The starting design was a nanobody set against an antibiotic biosynthesis monooxygenase from an unclassified Limnohabitans. All structures were computed, and every change in binding described here was a prediction rather than a measurement.

Target sequence: MTQQAHLRPAIPVFVVLAEFVVKEGMLEVFLAHAFDDAQSSLAKEPGCLQFDVLRSSDHPNGVLFYEVYQSRQAFEEHLKTPHVDKFRAILSEHVQVERPVRTLQRLSPVPT

Starting nanobody: QVQLQESGGGLVQPGGSLRLSCAASGSISSLFLIGWYRQVPGKERELVATISSDGNIDFADSARGRFTISRGNAKNTVYLQMNNLKPEDTAVYYCWSVARGSFYSATWGQGTQVTVSS

Structure prediction before any mutation:
Amino acid sequence: MTQQAHLRPAIPVFVVLAEFVVKEGMLEVFLAHAFDDAQSSLAKEPGCLQFDVLRSSDHPNGVLFYEVYQSRQAFEEHLKTPHVDKFRAILSEHVQVERPVRTLQRLSPVPT
Amino acid sequence: QVQLQESGGGLVQPGGSLRLSCAASGSISSLFLIGWYRQVPGKERELVATISSDGNIDFADSARGRFTISRGNAKNTVYLQMNNLKPEDTAVYYCWSVARGSFYSATWGQGTQVTVSS
Repeated sequence: MTQQAHLRPAIPVFVVLAEFVVKEGMLEVFLAHAFDDAQSSLAKEPGCLQFDVLRSSDHPNGVLFYEVYQSRQAFEEHLKTPHVDKFRAILSEHVQVERPVRTLQRLSPVPT
Repeated sequence: QVQLQESGGGLVQPGGSLRLSCAASGSISSLFLIGWYRQVPGKERELVATISSDGNIDFADSARGRFTISRGNAKNTVYLQMNNLKPEDTAVYYCWSVARGSFYSATWGQGTQVTVSS
């Protein structure tokens, strides 16, 4: 079996899971900022492939970002953008806990 | 959370050189990104240079070819070597970092003034 006939291009995406516990009463305002960060990332960063803002079904103030980048370097570029700086500026007033962020390689599904 | 302290700013003539230092209060191995921004009064801060934990170096176009960035891991210090300085490089230079696992929290130094004039 030849390498080309069997292999699909496996482009490892760089996945980020960022989780926040939002302060009581601050969820609506926090989500507005999270949506702005997500929308700006998708619109302005060629290397940002996906940015989902998710609410925890188990914790009423839990919010998770599921982020997908072309590479670690694309995520590094994300962290240096003005829209991320804008998001950082509101964390101390709106977030009770920023949980340790996890970075992952997505093994499935394989990018098409 | 680390604390960042800049040094090395000052007055220099056009064409001159300065080396900025950023000393971190903790191990720089705990940082995902560390680097330099600068700000001219009345303008937004702009990226100058960064170095990642993997050793990837990034420069703004205005700095590429004239500036170098390096880290001294034993001294928990990051350096910005600025050569061939121009009047438009006049700004307050800020050290900036993002820790591993806390990417949406950043640390800024207090800034050091660089002035390029004859």

Numbering runs sequentially along each chain, without an antibody scheme. The binder's CDR1 residues F32 and L33 lay against the target's helical surface around E76 and L79, while CDR2 made polar contacts with target R72, E76 and K80. In CDR3, F103 rested on target F75, L79 and V101, and Y104 reached in among target A18, F20, V84 and F87, hydrogen-bonding to E67 and H78.

## Variant 1: N56R, D58S, G101V, S102A

In CDR2, N56 had grazed target E76, and D58 had formed a salt bridge with target K80 close to the like-charged E77. In CDR3, G101 had shared a backbone hydrogen bond with target V101, and S102 had brushed target E98.

Here the mutations raised predicted binding, and the variant became the running best. R56 paired with target E76 and touched Q73, S58 hydrogen-bonded to target K80, and the new valine added packing on target P100. A102 made only light contact. Better charge matching and extra packing may both have helped.

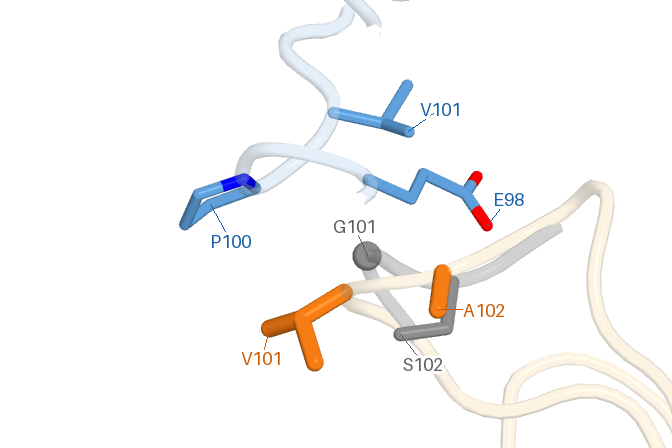
G101V and S102A beside target E98, P100 and V101, with old side chains gray, new ones orange and target residues blue. Here and below, any dashes link polar atoms that lie close in one sampled model; the description keeps to bonds found in a majority of the models.

## Variant 2: S58T, Y104R

S58 had hydrogen-bonded to target K80, and Y104 had occupied the largely hydrophobic pocket around target F20, F65 and F87.

The takeaway was that predicted binding deteriorated sharply, with no reliable pose. Burying arginine's charge in place of an aromatic ring seemed a likelier cause than threonine's extra methyl group.

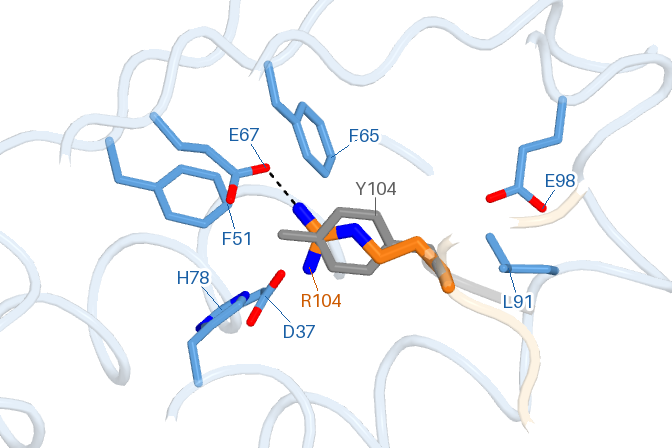
Y104R with target F51, F65, E67 and H78.

## Variant 3: S53N, R56N

In CDR2, S53 had hydrogen-bonded to target R72, and R56 had contacted target Q73 and E76.

For this variant, predicted binding stayed about the same, and the running best stood. N53 kept the hydrogen bond, while N56 only skimmed the target. The lost salt bridge apparently contributed little.

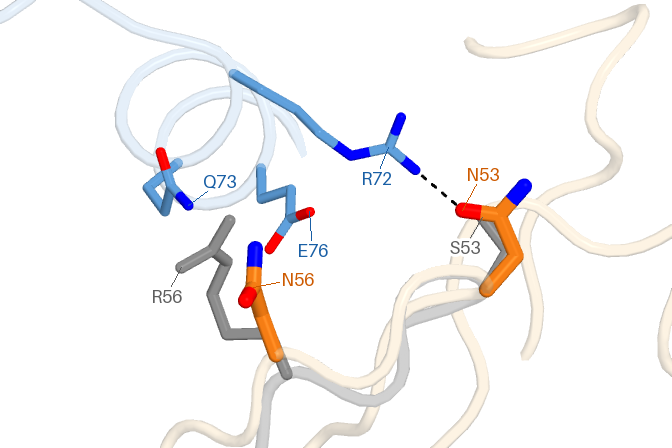
R56N and S53N with target R72, Q73 and E76.

## Variant 4: F32Y, F103Y

Both phenylalanines had packed against target F75 and L79, with F103 also making backbone hydrogen bonds to target R88 and E98.

The predicted outcome was a large loss of affinity. Y32 hydrogen-bonded to target R72 and Y103 to target E67, but the backbone bonds at 103 disappeared, as did several CDR2 contacts. Accommodating the hydroxyls may have shifted the loops.

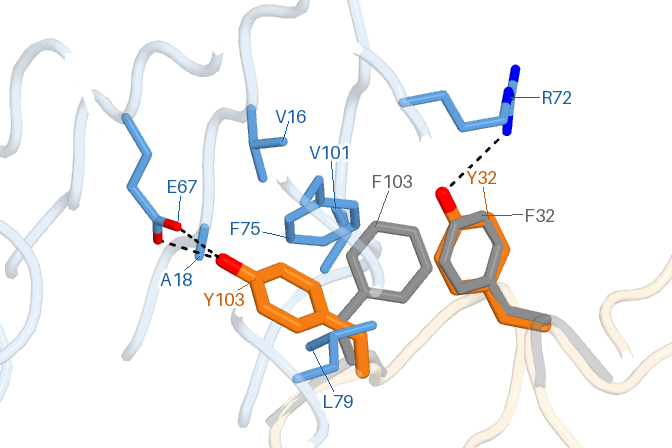
F103Y and F32Y with target E67, R72, F75 and L79.

## Variant 5: L33F, S53Q

L33 had rested on target E76 and L79, and S53 had bonded to target R72.

Against this target, the pair was predicted to be unfavorable. F33 reached target K80 as well, but Q53 hardly met R72. Binder T50 lost its hydrogen bond to K80, and F32 left target F75. The larger side chains perhaps crowded their neighbours.

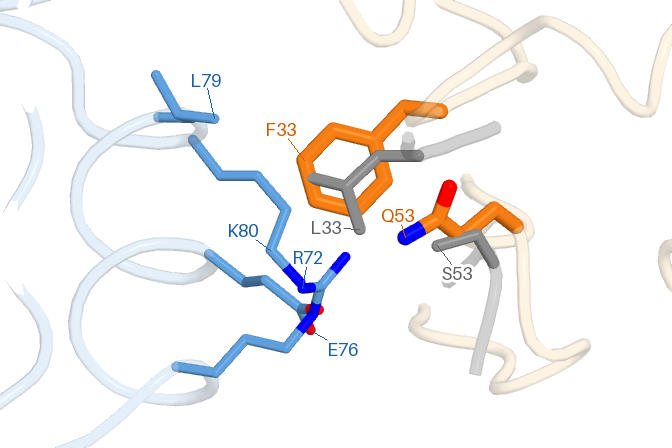
L33F and S53Q with target R72, E76, L79 and K80.

## Variant 6: S53D, R56T, W96Y, V101M

S53 and R56 had engaged target R72, Q73 and E76. In CDR3, W96 had lightly touched target L79, K80 and R88, and binder V101 had met target P100 and V101.

Here the mutations lowered predicted binding. D53 paired with target K80 but sat near the acidic E76, and Y96 packed on target R88. T56 and M101 found no lasting contact. Repulsion and the lost backbone bond at 101 were both plausible causes.

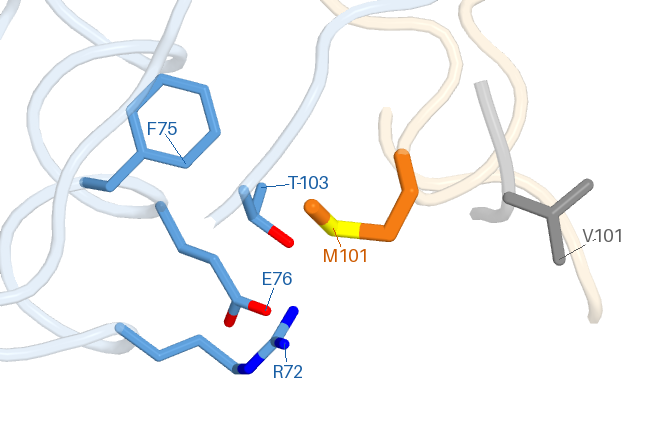
V101M with target R72, F75, E76 and T103, the old binder laid onto the new pose.

## Variant 7: F32W, F103D

F32 and F103 had shared the hydrophobic patch formed by target F75 and L79.

The takeaway was a steep fall in predicted binding, and no dependable pose emerged. Aspartate would be costly to strip of water on this patch, and tryptophan may have been too bulky.

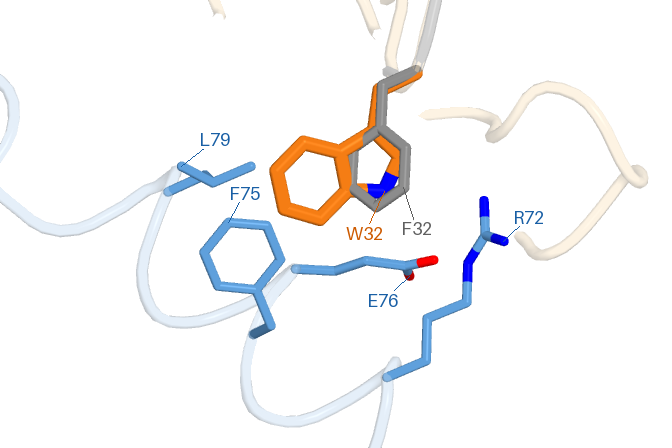
F32W with target R72, F75, E76 and L79, the variant laid onto the earlier design's pose.

## Variant 8: S53P, F103R

S53 had bonded to target R72, and F103 had covered target V16, F75, L79, V101 and T103.

For this variant, binding probably deteriorated greatly. P53 made no lasting contact, and R103 packed only on target E98. Abandoning the hydrophobic patch was likely the main cost.

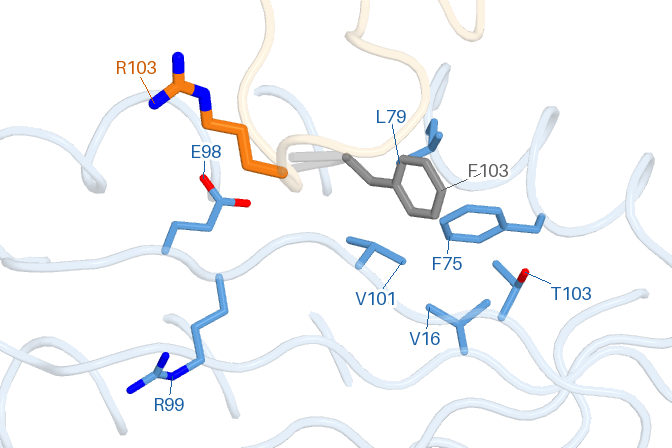
F103R with target F75, L79, E98 and V101.

## Variant 9: F32L, F103P

F32 had spanned target R72, F75, E76 and L79, next to the patch covered by F103.

The predicted outcome was a gain of affinity, making this the running best. L32 retained target F75 and E76. P103 retained target F75, L79 and V101, plus the backbone bond to R88. Framework Y37 gained a hydrogen bond to target D85, while S53 and D54 left target R72. Smaller nonpolar residues may have seated more easily, and proline may have stiffened CDR3.

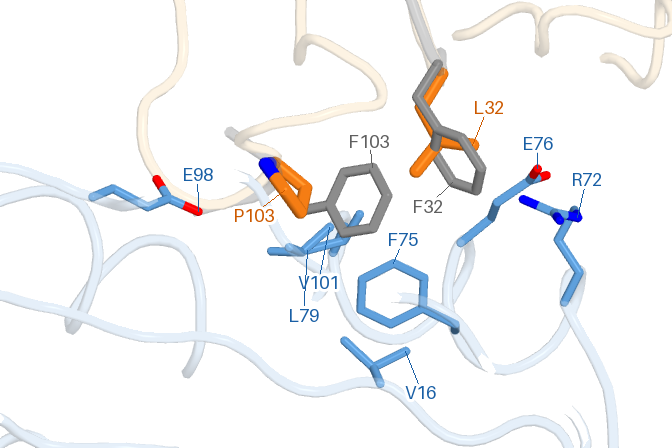
F103P and F32L with target R72, F75, E76, L79 and V101.

## Variant 10: L33M, P103D

L33 had packed on target E76 and K80, and P103 on target F75, L79 and V101.

The pair was predicted to be strongly unfavorable, yielding no credible pose. As in variant 7, aspartate on the hydrophobic patch was the likelier culprit, although methionine's part remained unknown.

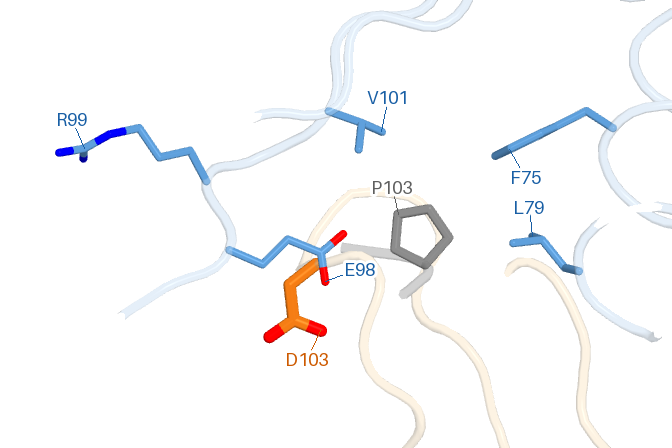
P103D with target F75, L79, E98 and V101, the variant laid onto the earlier design's pose.

## Variant 11: L33G, Y104D

L33 had leaned on target E76 and K80, while Y104 had filled the pocket and bonded to target E67 and H78.

Here predicted binding dropped heavily, and the binder could not be placed reliably. Glycine removed a packing side chain, and aspartate presumably left the pocket underfilled while bringing negative charge toward E67.

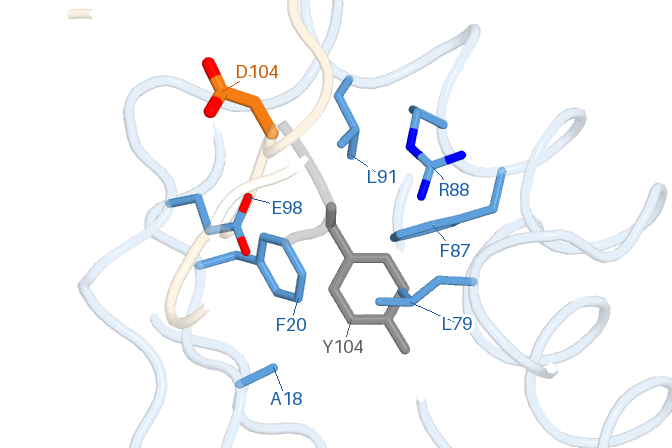
Y104D with target A18, F20, F87 and E98, the variant laid onto the earlier design's pose.

## Variant 12: R56N, A102S

R56 had touched target Q73 and paired with E76, and A102 had packed on target E98.

The takeaway was that predicted binding held roughly steady, leaving the running best in place. N56 just brushed Q73, and S102 just brushed E98. Neither reversion seemed to matter much, which hinted that variant 1 owed more to D58S or G101V.

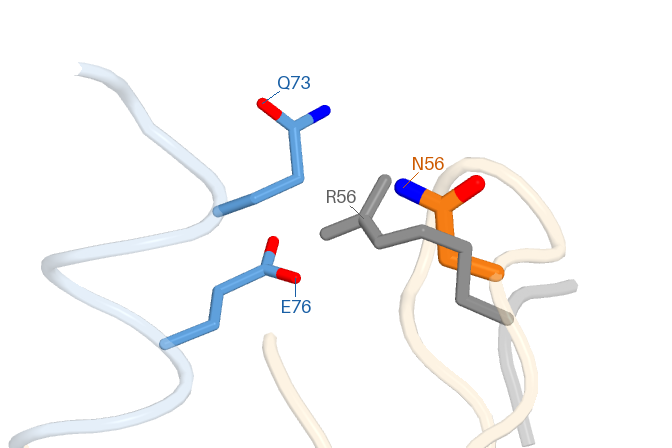
R56N with target Q73 and E76.

## Variant 13: T50I, R56Y

In CDR2, T50 had packed against and hydrogen-bonded to target K80, and R56 had paired with target E76.

For this variant, predicted binding deteriorated severely. The binder took a different pose, with both new residues on target V29. Since R56 had seemed dispensable, losing the T50 hydroxyl or adding two hydrophobic groups may have driven the move.

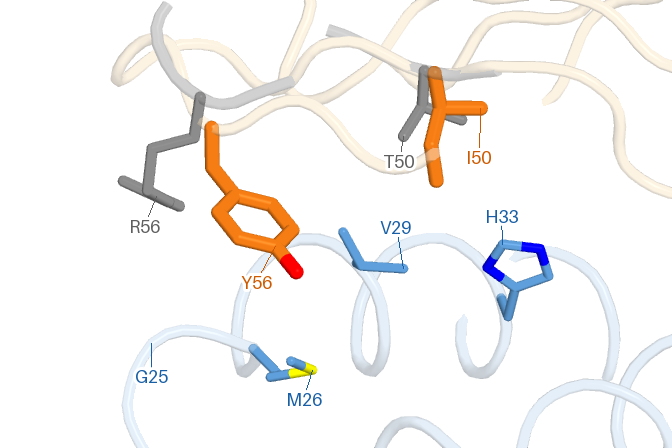
R56Y and T50I with target G25, M26, V29 and H33, the old binder laid onto the new pose.

## Variant 14: V98L, R100M, A102E, P103N

Within CDR3, V98 had grazed target L79 and R88, and R100 had sat near the like-charged target R72. A102 had touched target E98, and P103 the hydrophobic patch.

The predicted outcome was a large loss of affinity, without a trustworthy pose. Placing glutamate beside E98 and a polar amide on the patch could have outweighed any relief of repulsion with R72.

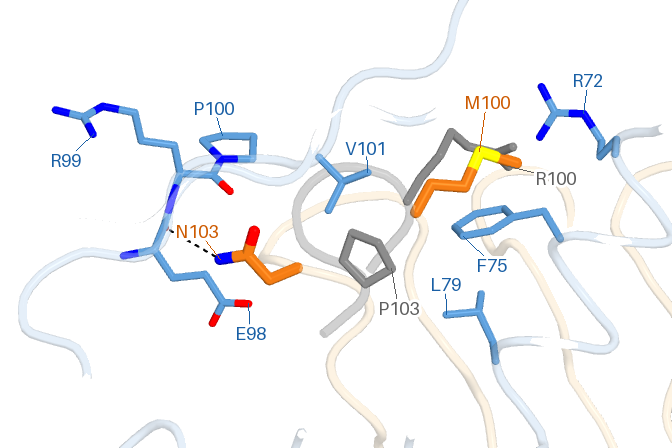
P103N and R100M with target R72, F75, L79 and V101.

## Variant 15: L32Y, S58D, V101G, A106S

L32 had packed on target F75 and E76, and S58 had bonded to target K80. Binder V101 had paired backbones with target V101, and A106 had touched target R88.

The set was predicted to be unfavorable. Y32 packed on target F75 and L79, and D58 regained its salt bridge along with its closeness to target E77. G101 and S106 kept the earlier contacts, but Y104 lost its backbone bond to R88. Renewed repulsion or a looser CDR3 might have been responsible.

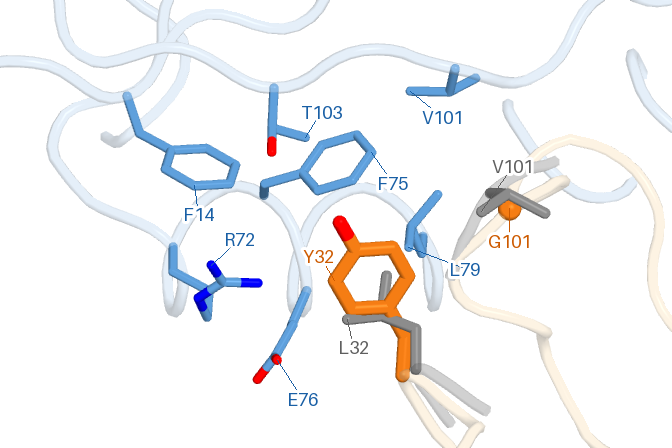
L32Y and V101G with target F75, E76, L79 and V101.

## Variant 16: D54L, R56S, S58R, Y104G

D54 had made no lasting contact, R56 and S58 had engaged target E76 and K80 respectively, and Y104 had filled the pocket.

Here the mutations lowered predicted binding drastically, leaving no convincing pose. Glycine would have emptied the pocket, and R58 may also have repelled K80.

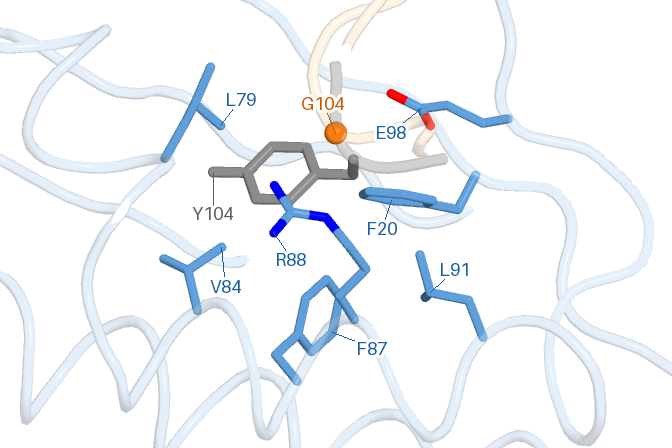
Y104G with target F20, V84, F87 and E98, the variant laid onto the earlier design's pose.

## Variant 17: A99P, A106N

In CDR3, A99 had made no persistent target contact, and A106 had packed on target R88.

The takeaway was that predicted binding improved, and this became the running best. P99 still had no steady partner, and N106 stayed on R88. L33 regained target L79, while Y37 lost target D85. The contacts did not explain the gain, though proline may have preorganized the loop.

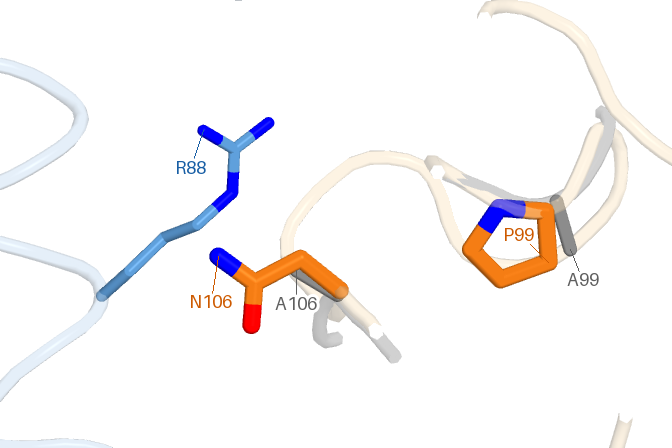
A106N and A99P with target R88.

## What the predictions favored

Variant 17 was the overall best, with a confidently modelled interface and far better predicted binding than the start. It carried F32L, N56R, D58S, A99P, G101V, S102A, F103P and A106N.

Final sequence: QVQLQESGGGLVQPGGSLRLSCAASGSISSLLLIGWYRQVPGKERELVATISSDGRISFADSARGRFTISRGNAKNTVYLQMNNLKPEDTAVYYCWSVPRVAPYSNTWGQGTQVTVSS

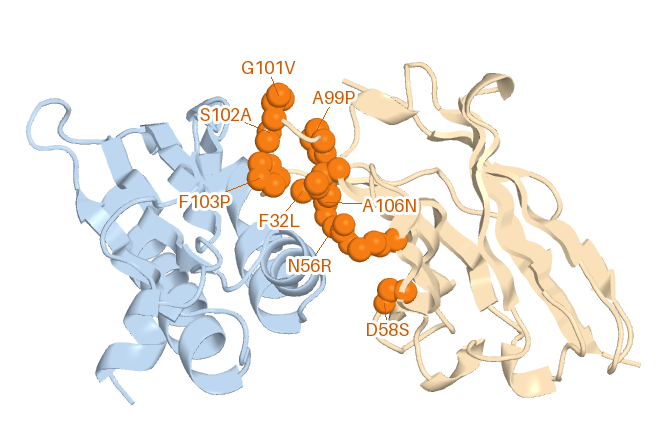
The final complex, with the target pale blue, the binder pale orange and side chains that differ from the start as orange spheres.

The predictions favored a CDR3 anchored by Y104, its ring in the target's hydrophobic pocket and its hydroxyl available to target E67 and H78. Beside it, they favored nonpolar proline or phenylalanine at 103 over target F75 and L79, and valine at 101 with its backbone bonded to the target. Leucines suited binder positions 32 and 33, and small hydroxyl residues at 50 and 58 suited target K80. Position 56 tolerated arginine or asparagine.

The predictions disfavored variants that replaced Y104, put polar or charged side chains at 103, enlarged position 32, or placed aspartate at 53 or 58 near the target's acidic E76 and E77. Because mutations always came in combination, these single-position preferences remained inferences.